The target is a bacilliredoxin of the YphP/YqiW family, from Flavobacteriales.

Target sequence: MYPEDLVMPMKHELTDKGFQDLTSAEAVNQAIKKEGTTLLMINSVCGCAAGAARPGAVFSLTGDKKPDHLVTVFAGYDKEAVDEARKFLAPFPPSSPCIALFKDGELVHMLERHHIEGNPAGAIAANLQGAYQEYC

Starting minibinder sequence: DYYYYYNYFFIKEMFELYKEYKDEVRELFKEFGLENNNLLEIFEKNIGKDAEELLKSDEAKKEAKQKFDLVPKFDLLDRLEERIERLEWEKRQ

Predicted structure:
Amino acid sequence: MYPEDLVMPMKHELTDKGFQDLTSAEAVNQAIKKEGTTLLMINSVCGCAAGAARPGAVFSLTGDKKPDHLVTVFAGYDKEAVDEARKFLAPFPPSSPCIALFKDGELVHMLERHHIEGNPAGAIAANLQGAYQEYC
Amino acid sequence: DYYYYYNYFFIKEMFELYKEYKDEVRELFKEFGLENNNLLEIFEKNIGKDAEELLKSDEAKKEAKQKFDLVPKFDLLDRLEERIERLEWEKRQ
Repeated sequence: MYPEDLVMPMKHELTDKGFQDLTSAEAVNQAIKKEGTTLLMINSVCGCAAGAARPGAVFSLTGDKKPDHLVTVFAGYDKEAVDEARKFLAPFPPSSPCIALFKDGELVHMLERHHIEGNPAGAIAANLQGAYQEYC
Repeated sequence: DYYYYYNYFFIKEMFELYKEYKDEVRELFKEFGLENNNLLEIFEKNIGKDAEELLKSDEAKKEAKQKFDLVPKFDLLDRLEERIERLEWEKRQ
């Protein structure tokens, strides 16, 4: 498990912008099953999370369409919460960082590590905003 | 020291993963250009010990005292943890 001092600033990047940090399997289960749209960020210590995934997810919220609920779990830190989130992303293999949109508990859009790595935060935000236009 | 604490943590976690997933650790070190890194030799030499015993050795303490950029080492751990997670997921399919 990563040191708390390393992880907490990375969590704050999202929680300061309205994401709820989920640390248990029960919290994840309840959050994803909510009516409406839920954006899930699988947060990570990796450089592509820092440079693209987190700022991209945050920038995506500046438009007129946005998810109803914003939640995040931290890969390699909150392992029970992450394990539960992975179940809702079946049949896709584990990927971190990952940004997923759910509608009424059903996965409707997903960015995996290979979609995030090598792309700027603006491209991530634009992709997510396209999904928000369709589902939110 | 701040760097010593994170180096200690990195060495501990990587050693535990090395004991269980040696091939994956070696392959990832090779991908990062680290196939000749001192840590791999230290891990193999001490493979029968627990992490606490390893970290008492002079050679592990020397590695833990070196300054390093935290981001590349935790990228390595993160990439390794994802790779292991996929491996275990594949076993369940």

Every structure and outcome below is a computed prediction, and none has been checked at the bench.

## Step 1: p.Lys65Glu

The p.Lys65Glu change seems to do nothing for predicted binding. Binder position 65 lies in helix 5, where neither lysine nor glutamate keeps up a contact with the target. That probably explains why even a charge reversal goes unnoticed. The starting design remains the current lead.

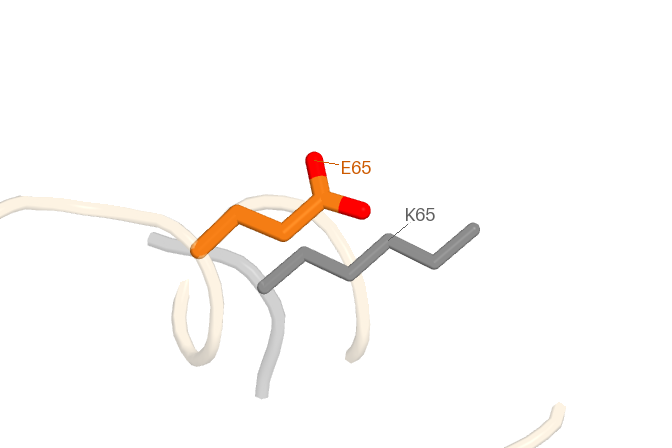
Close-up of p.Lys65Glu, with the old side chain gray and the new one orange; target residues, blue in these views, are too distant to appear here. These views use one predicted model apiece and draw its polar contacts as dashes; a bond that most other predictions lack is treated as absent in the text.

## Step 2: p.Leu77Val

With p.Leu77Val, the binder's modelled hold on the target is essentially unchanged. Leucine at this helix 6 position rests against target Tyr2, and the shorter valine still reaches it. Either aliphatic side chain appears adequate, and Leu77 stays.

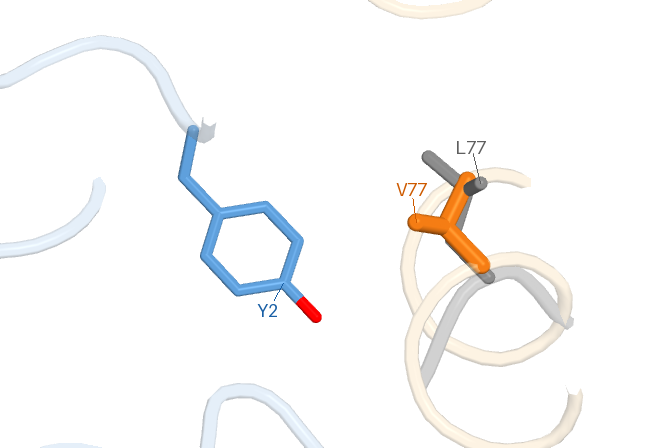
The p.Leu77Val substitution beside target Tyr2.

## Step 3: p.Phe74Leu

Under p.Phe74Leu, the interface is predicted to become stronger. Phenylalanine at this helix 6 position lies against target Tyr2 and Leu6. Leucine keeps Leu6 but trades Tyr2 for target Val45, which in turn loses its contact with binder Asp78.

A branched aliphatic side chain may fit between the target's leucine and valine more comfortably than a flat ring does. Leu74 goes into the current lead.

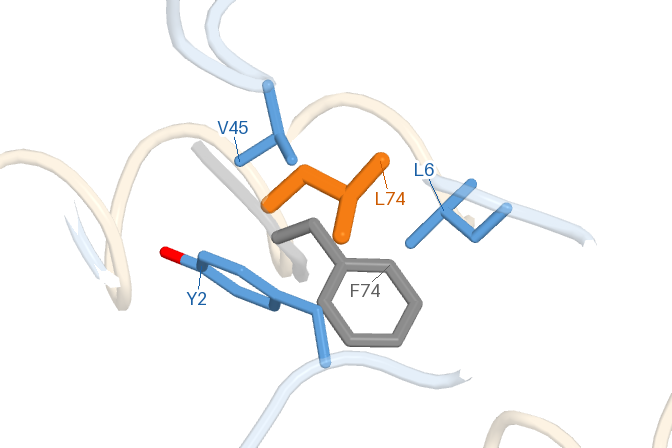
The p.Phe74Leu substitution with target Tyr2, Leu6 and Val45.

## Step 4: p.Lys12Arg

The p.Lys12Arg change makes no apparent difference to computed binding. It preserves the positive charge at a helix 1 position, and arginine engages the target no more steadily than lysine does. The current lead keeps Lys12.

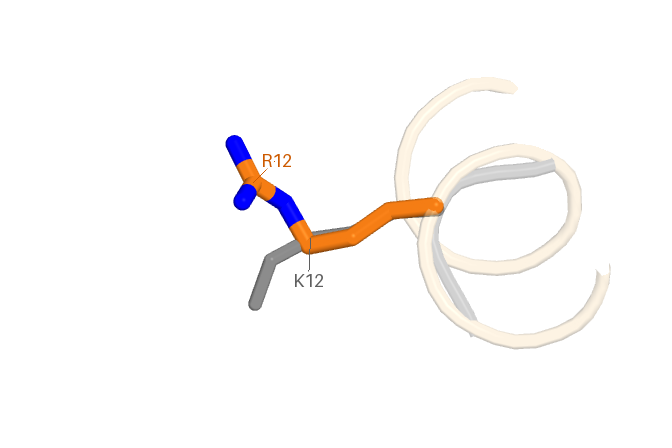
The p.Lys12Arg substitution, with no target residue near enough to draw.

## Step 5: p.Glu85Trp

With p.Glu85Trp, the binder's predicted grip loosens. Binder Glu85, in helix 6, forms a salt bridge with target Arg86 and leans on target Pro94, although it also sits near the like charge of target Asp83. Tryptophan packs against all of these and hydrogen-bonds to Asp83, but cannot form the salt bridge.

The effects spread along the helix. Binder Asp78 gains a hydrogen bond to target Ser96, and binder Arg79 and Glu81 gain salt bridges to target Glu117 and Arg86, respectively. Meanwhile, the binder's own Arg86 loses its hydrogen bond to the backbone of target Pro94, and binder Trp89 comes away from target Pro93 and Pro94. The losses apparently outweigh the gains, so Glu85 stays.

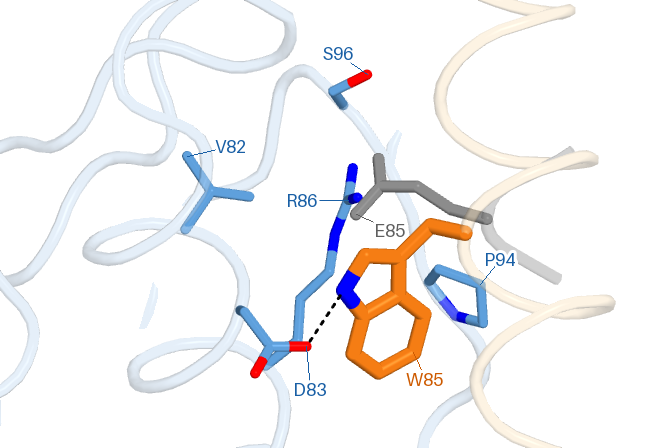
The p.Glu85Trp substitution among target Val82, Asp83, Arg86, Pro94 and Ser96.

## Step 6: p.Glu85Met

Under p.Glu85Met, the interface is expected to weaken. Methionine touches target Arg86 and Pro94 and removes the like-charge pairing with target Asp83. Elsewhere, binder Asp75 picks up target Cys46, and binder Arg79 bridges to target Glu117.

What methionine and tryptophan share is the loss of this position's salt bridge to target Arg86. That suggests the charge pair is worth more than nonpolar packing here, even with another acid nearby. Glu85 is retained.

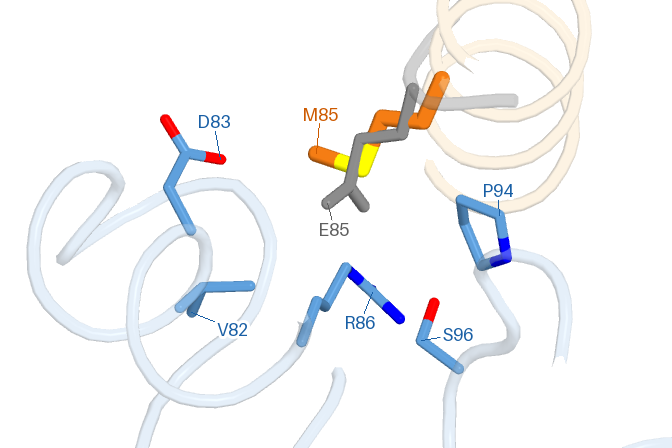
The p.Glu85Met substitution with target residues including Asp83, Arg86 and Pro94.

## Step 7: p.Trp89Phe

The p.Trp89Phe change seems neutral for predicted affinity. The tryptophan, late in helix 6, covers target loop residues Phe92, Pro93 and Pro94. Phenylalanine covers the same stretch and also reaches target Pro91. Aromatic faces generally pack well against proline rings, and either ring system appears to serve. The current lead keeps Trp89.

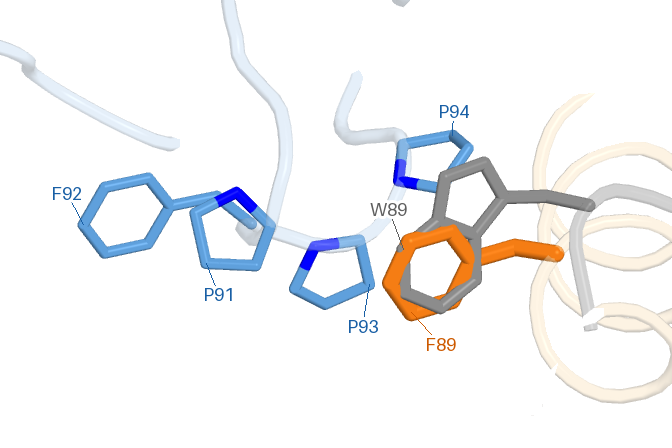
The p.Trp89Phe substitution against target Pro91, Phe92, Pro93 and Pro94.

## Step 8: p.Asp78Glu

With p.Asp78Glu, the computed hold on the target stays about the same. Binder Asp78, in helix 6, hydrogen-bonds to target Ser44 and touches target Cys46. The longer glutamate keeps Cys46 and reaches target Ser96, but gives up the hydrogen bond. Either that bond contributes little or the new packing offsets its loss. The substitution is not carried forward.

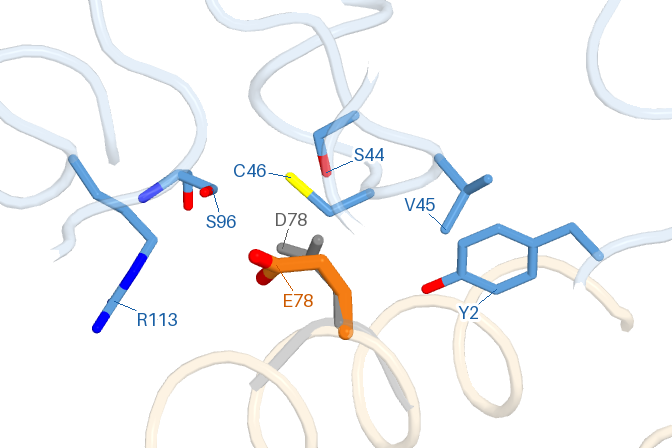
The p.Asp78Glu substitution with target Tyr2, Ser44, Val45, Cys46, Ser96 and Arg113.

## Step 9: p.Val71Gln

Under p.Val71Gln, the modelled interface becomes stronger. Valine at this helix 6 position has no lasting contact with the target. Glutamine reaches across to hydrogen-bond with the backbone of target Val45 and settle against target Gly47, although binder Tyr6 loses its contact with target Leu6.

Loops often leave backbone groups available for hydrogen bonding, and a long, neutral amide is well suited to meet them. That new link is the likely source of the gain. Gln71 joins Leu74 in the current lead.

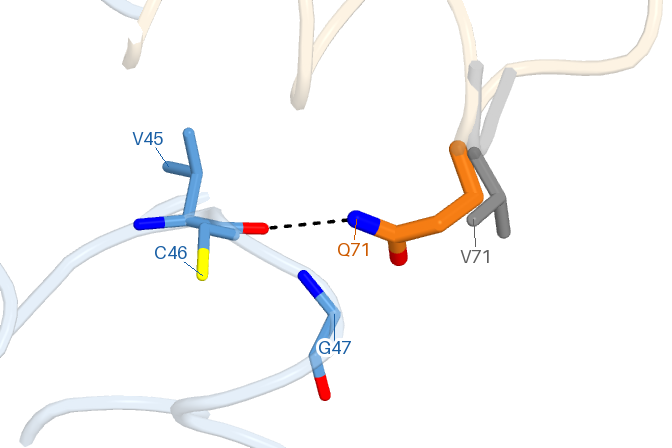
The p.Val71Gln substitution next to target Val45, Cys46 and Gly47.

## Step 10: p.Phe9Ile

The p.Phe9Ile change seems to hurt predicted binding. From helix 1, binder Phe9 spreads over the target's N-terminal Met1, Tyr2 and Pro3. Isoleucine reaches only Pro3, and binder Tyr5 loses its own contact with that proline. The compact, beta-branched side chain probably cannot span the surface that the ring covers, and Phe9 stays.

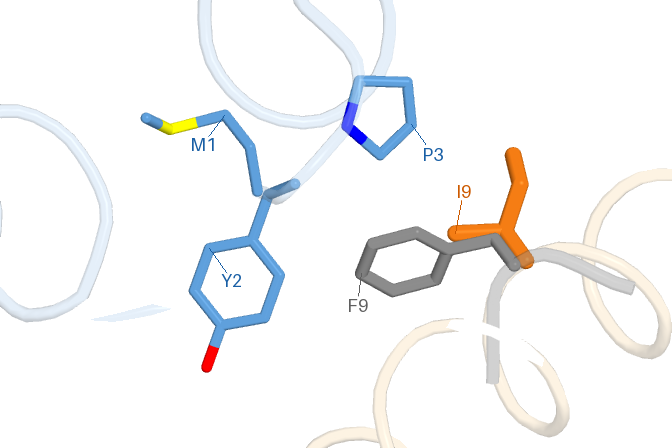
The p.Phe9Ile substitution with target Met1, Tyr2 and Pro3.

## Step 11: p.Tyr2Glu

With p.Tyr2Glu, the binder's hold is predicted to neither tighten nor loosen. This is the binder's own Tyr2, in helix 1, and neither it nor the replacement glutamate has a stable partner on the target. There seems to be little at stake for the interface, and the current lead is left as it is.

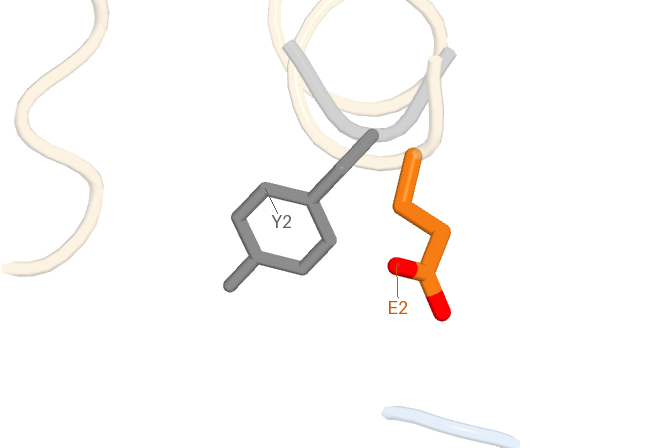
The binder's p.Tyr2Glu substitution, with no target residue within drawing range.

## Step 12: p.Leu74Pro

Under p.Leu74Pro, the interface is predicted to become far weaker. Proline keeps leucine's contact with target Val45 but loses target Leu6. Binder Gln71 also loses both its hydrogen bond to the Val45 backbone and its packing against target Gly47, while binder Asp78 shifts from target Cys46 to Val45.

Proline lacks the amide hydrogen that a regular helix uses, so a local distortion of helix 6 could explain why the damage reaches the neighbours. Leu74 is kept.

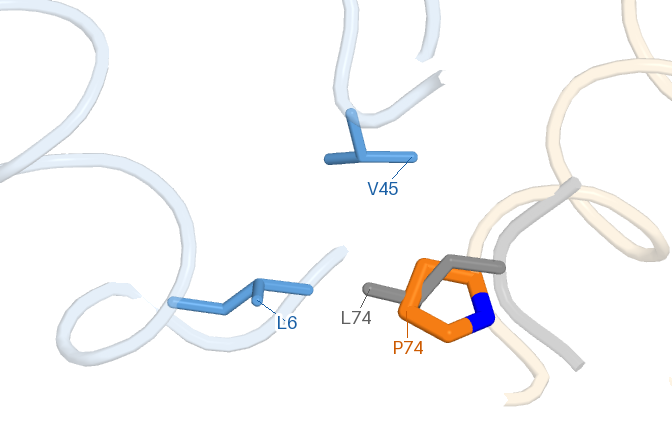
The p.Leu74Pro substitution beside target Leu6 and Val45.

## Step 13: p.Phe9Leu

The p.Phe9Leu change appears to reduce modelled affinity. Like isoleucine, leucine keeps target Pro3 but lets go of target Met1 and Tyr2, and binder Tyr5 again slips off Pro3. Leucine is not beta-branched, so the missing ring now looks a better explanation than branching. The current lead retains Phe9.

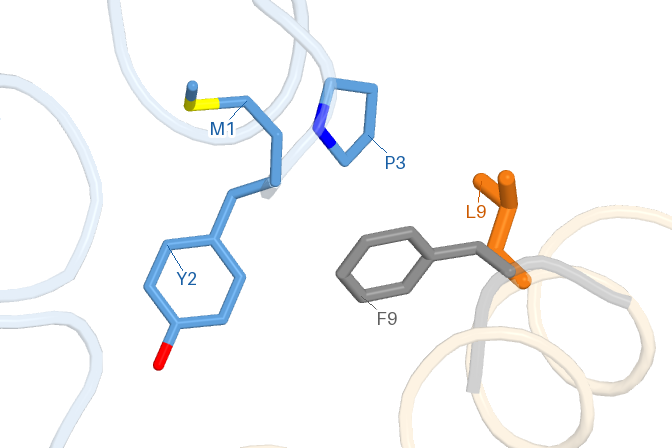
The p.Phe9Leu substitution alongside target Met1, Tyr2 and Pro3.

## Step 14: p.Phe9Ala

With p.Phe9Ala, the expected hold on the target loosens. Alanine also contacts only target Pro3. Binder Tyr6 regains target Leu6 and binder Glu81 meets target Gly76, but these additions evidently fall short.

Every replacement tried at binder position 9 gives up target Met1 and Tyr2, which points to the breadth of the phenyl ring as the useful feature. Phe9 stays.

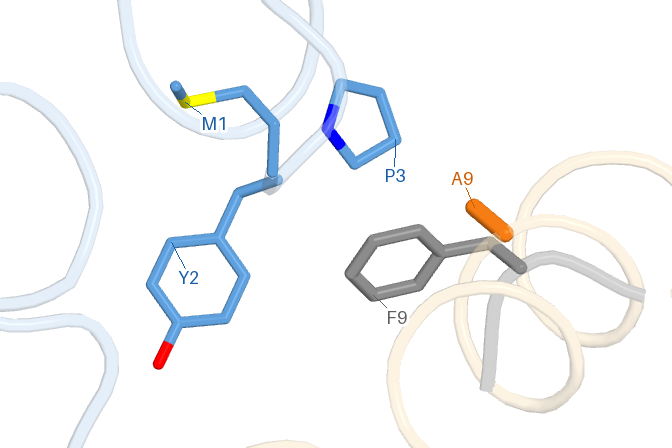
The p.Phe9Ala substitution facing target Met1, Tyr2 and Pro3.

## Step 15: p.Leu74Asn

Under p.Leu74Asn, the computed interface weakens. Asparagine touches target Leu6 and Val45 just as leucine does, so the contacts alone do not explain the result. A plausible reason is that a polar amide gives up water to sit between nonpolar side chains and gets no hydrogen bond in return. Leu74 remains in the current lead.

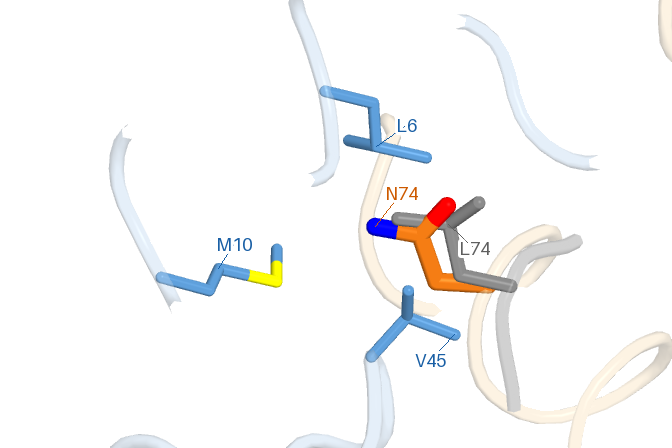
The p.Leu74Asn substitution with target Leu6, Met10 and Val45.

## Step 16: p.Asp78Ala

The p.Asp78Ala change seems to help predicted binding. Aspartate's hydrogen bond to target Ser44 and its packing against target Cys46 give way to a methyl group that only grazes target Tyr2, Ser44, Val45 and Cys46. Nearby, binder Glu81 gains a hydrogen bond to target Tyr2, and binder Glu82 gains packing against target Arg113.

A carboxylate here may cost more to desolvate than it earns, which would fit aspartate and glutamate performing alike. The smaller residue may also let its neighbours settle better. Ala78 enters the current lead.

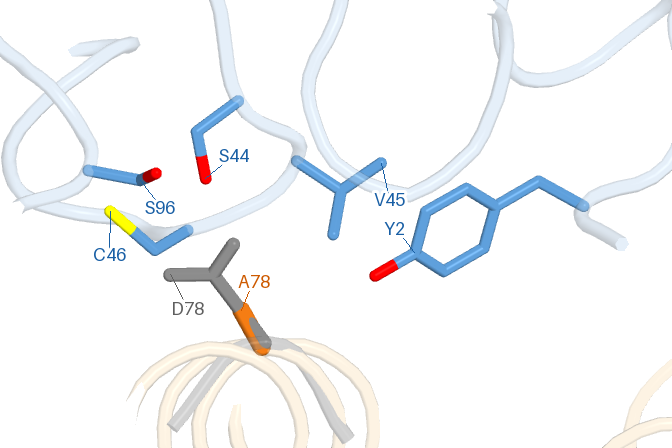
The p.Asp78Ala substitution among target Tyr2, Ser44, Val45, Cys46 and Ser96.

## Step 17: p.Glu81Asn

With p.Glu81Asn, the predicted hold is about the same. Glutamate at this helix 6 position both packs against target Tyr2 and hydrogen-bonds to it. Asparagine keeps only the hydrogen bond, and binder Glu82 loses its packing against target Arg113. A polar partner for the tyrosine may be enough, charged or not. Glu81 is retained.

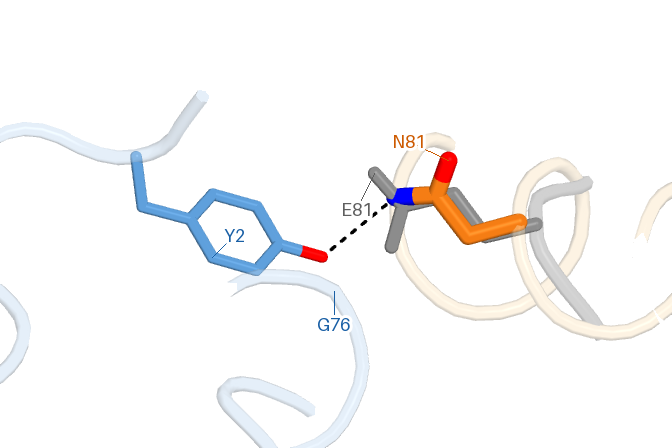
The p.Glu81Asn substitution near target Tyr2 and Gly76.

## The resulting design

The best design overall is the one from step 16, carrying p.Val71Gln/p.Phe74Leu/p.Asp78Ala. It is predicted to bind far better than the starting design, and its interface is modelled with confidence.

Final sequence: DYYYYYNYFFIKEMFELYKEYKDEVRELFKEFGLENNNLLEIFEKNIGKDAEELLKSDEAKKEAKQKFDLQPKLDLLARLEERIERLEWEKRQ

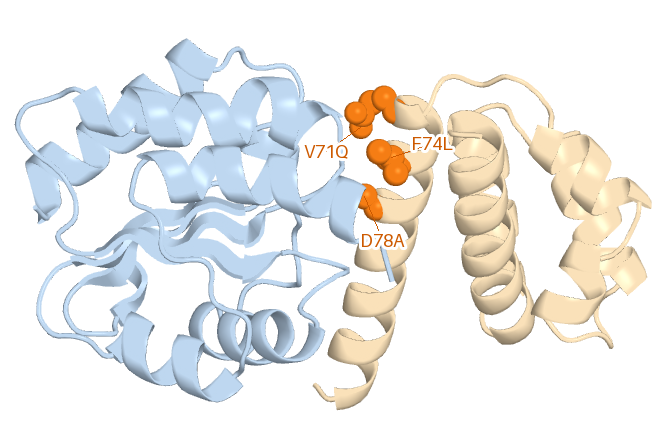
The whole final complex, with the target pale blue, the binder pale orange and the side chains changed by p.Val71Gln/p.Phe74Leu/p.Asp78Ala as orange spheres.

## What this target wants from a binder

The predictions favor an interface carried mainly by binder helix 6. Around the target's Ser44 to Gly47 loop, they prefer glutamine at binder position 71 to reach the backbone, leucine at 74 to sit between target Leu6 and Val45, and a small, uncharged alanine at 78.

Further along, they favor glutamate at binder position 85 to pair with target Arg86. There is more freedom at 89, where tryptophan or phenylalanine covers the target's proline-rich loop. Beside target Tyr2, leucine or valine serves at binder position 77, and glutamate or asparagine at 81.

Other helix 6 residues make contacts in the final model but are never varied, so their importance is less certain. Binder Asp75 hydrogen-bonds to the backbone of target Gly47, and binder Arg86 to that of target Pro94. Binder Arg79 and Glu82 form salt bridges with target Glu117 and Arg113, respectively.

On helix 1, the predictions favor the aromatic Phe9 across the target's N-terminus, with binder Tyr5, Tyr6 and Glu13 making contacts alongside it. The substitutions tried at binder positions 2, 12 and 65, which lack steady contacts, offer no predicted gain.

The changes to avoid, by these predictions, are a smaller aliphatic residue at binder position 9, a hydrophobic replacement for the acid at 85, and asparagine or, above all, proline at 74.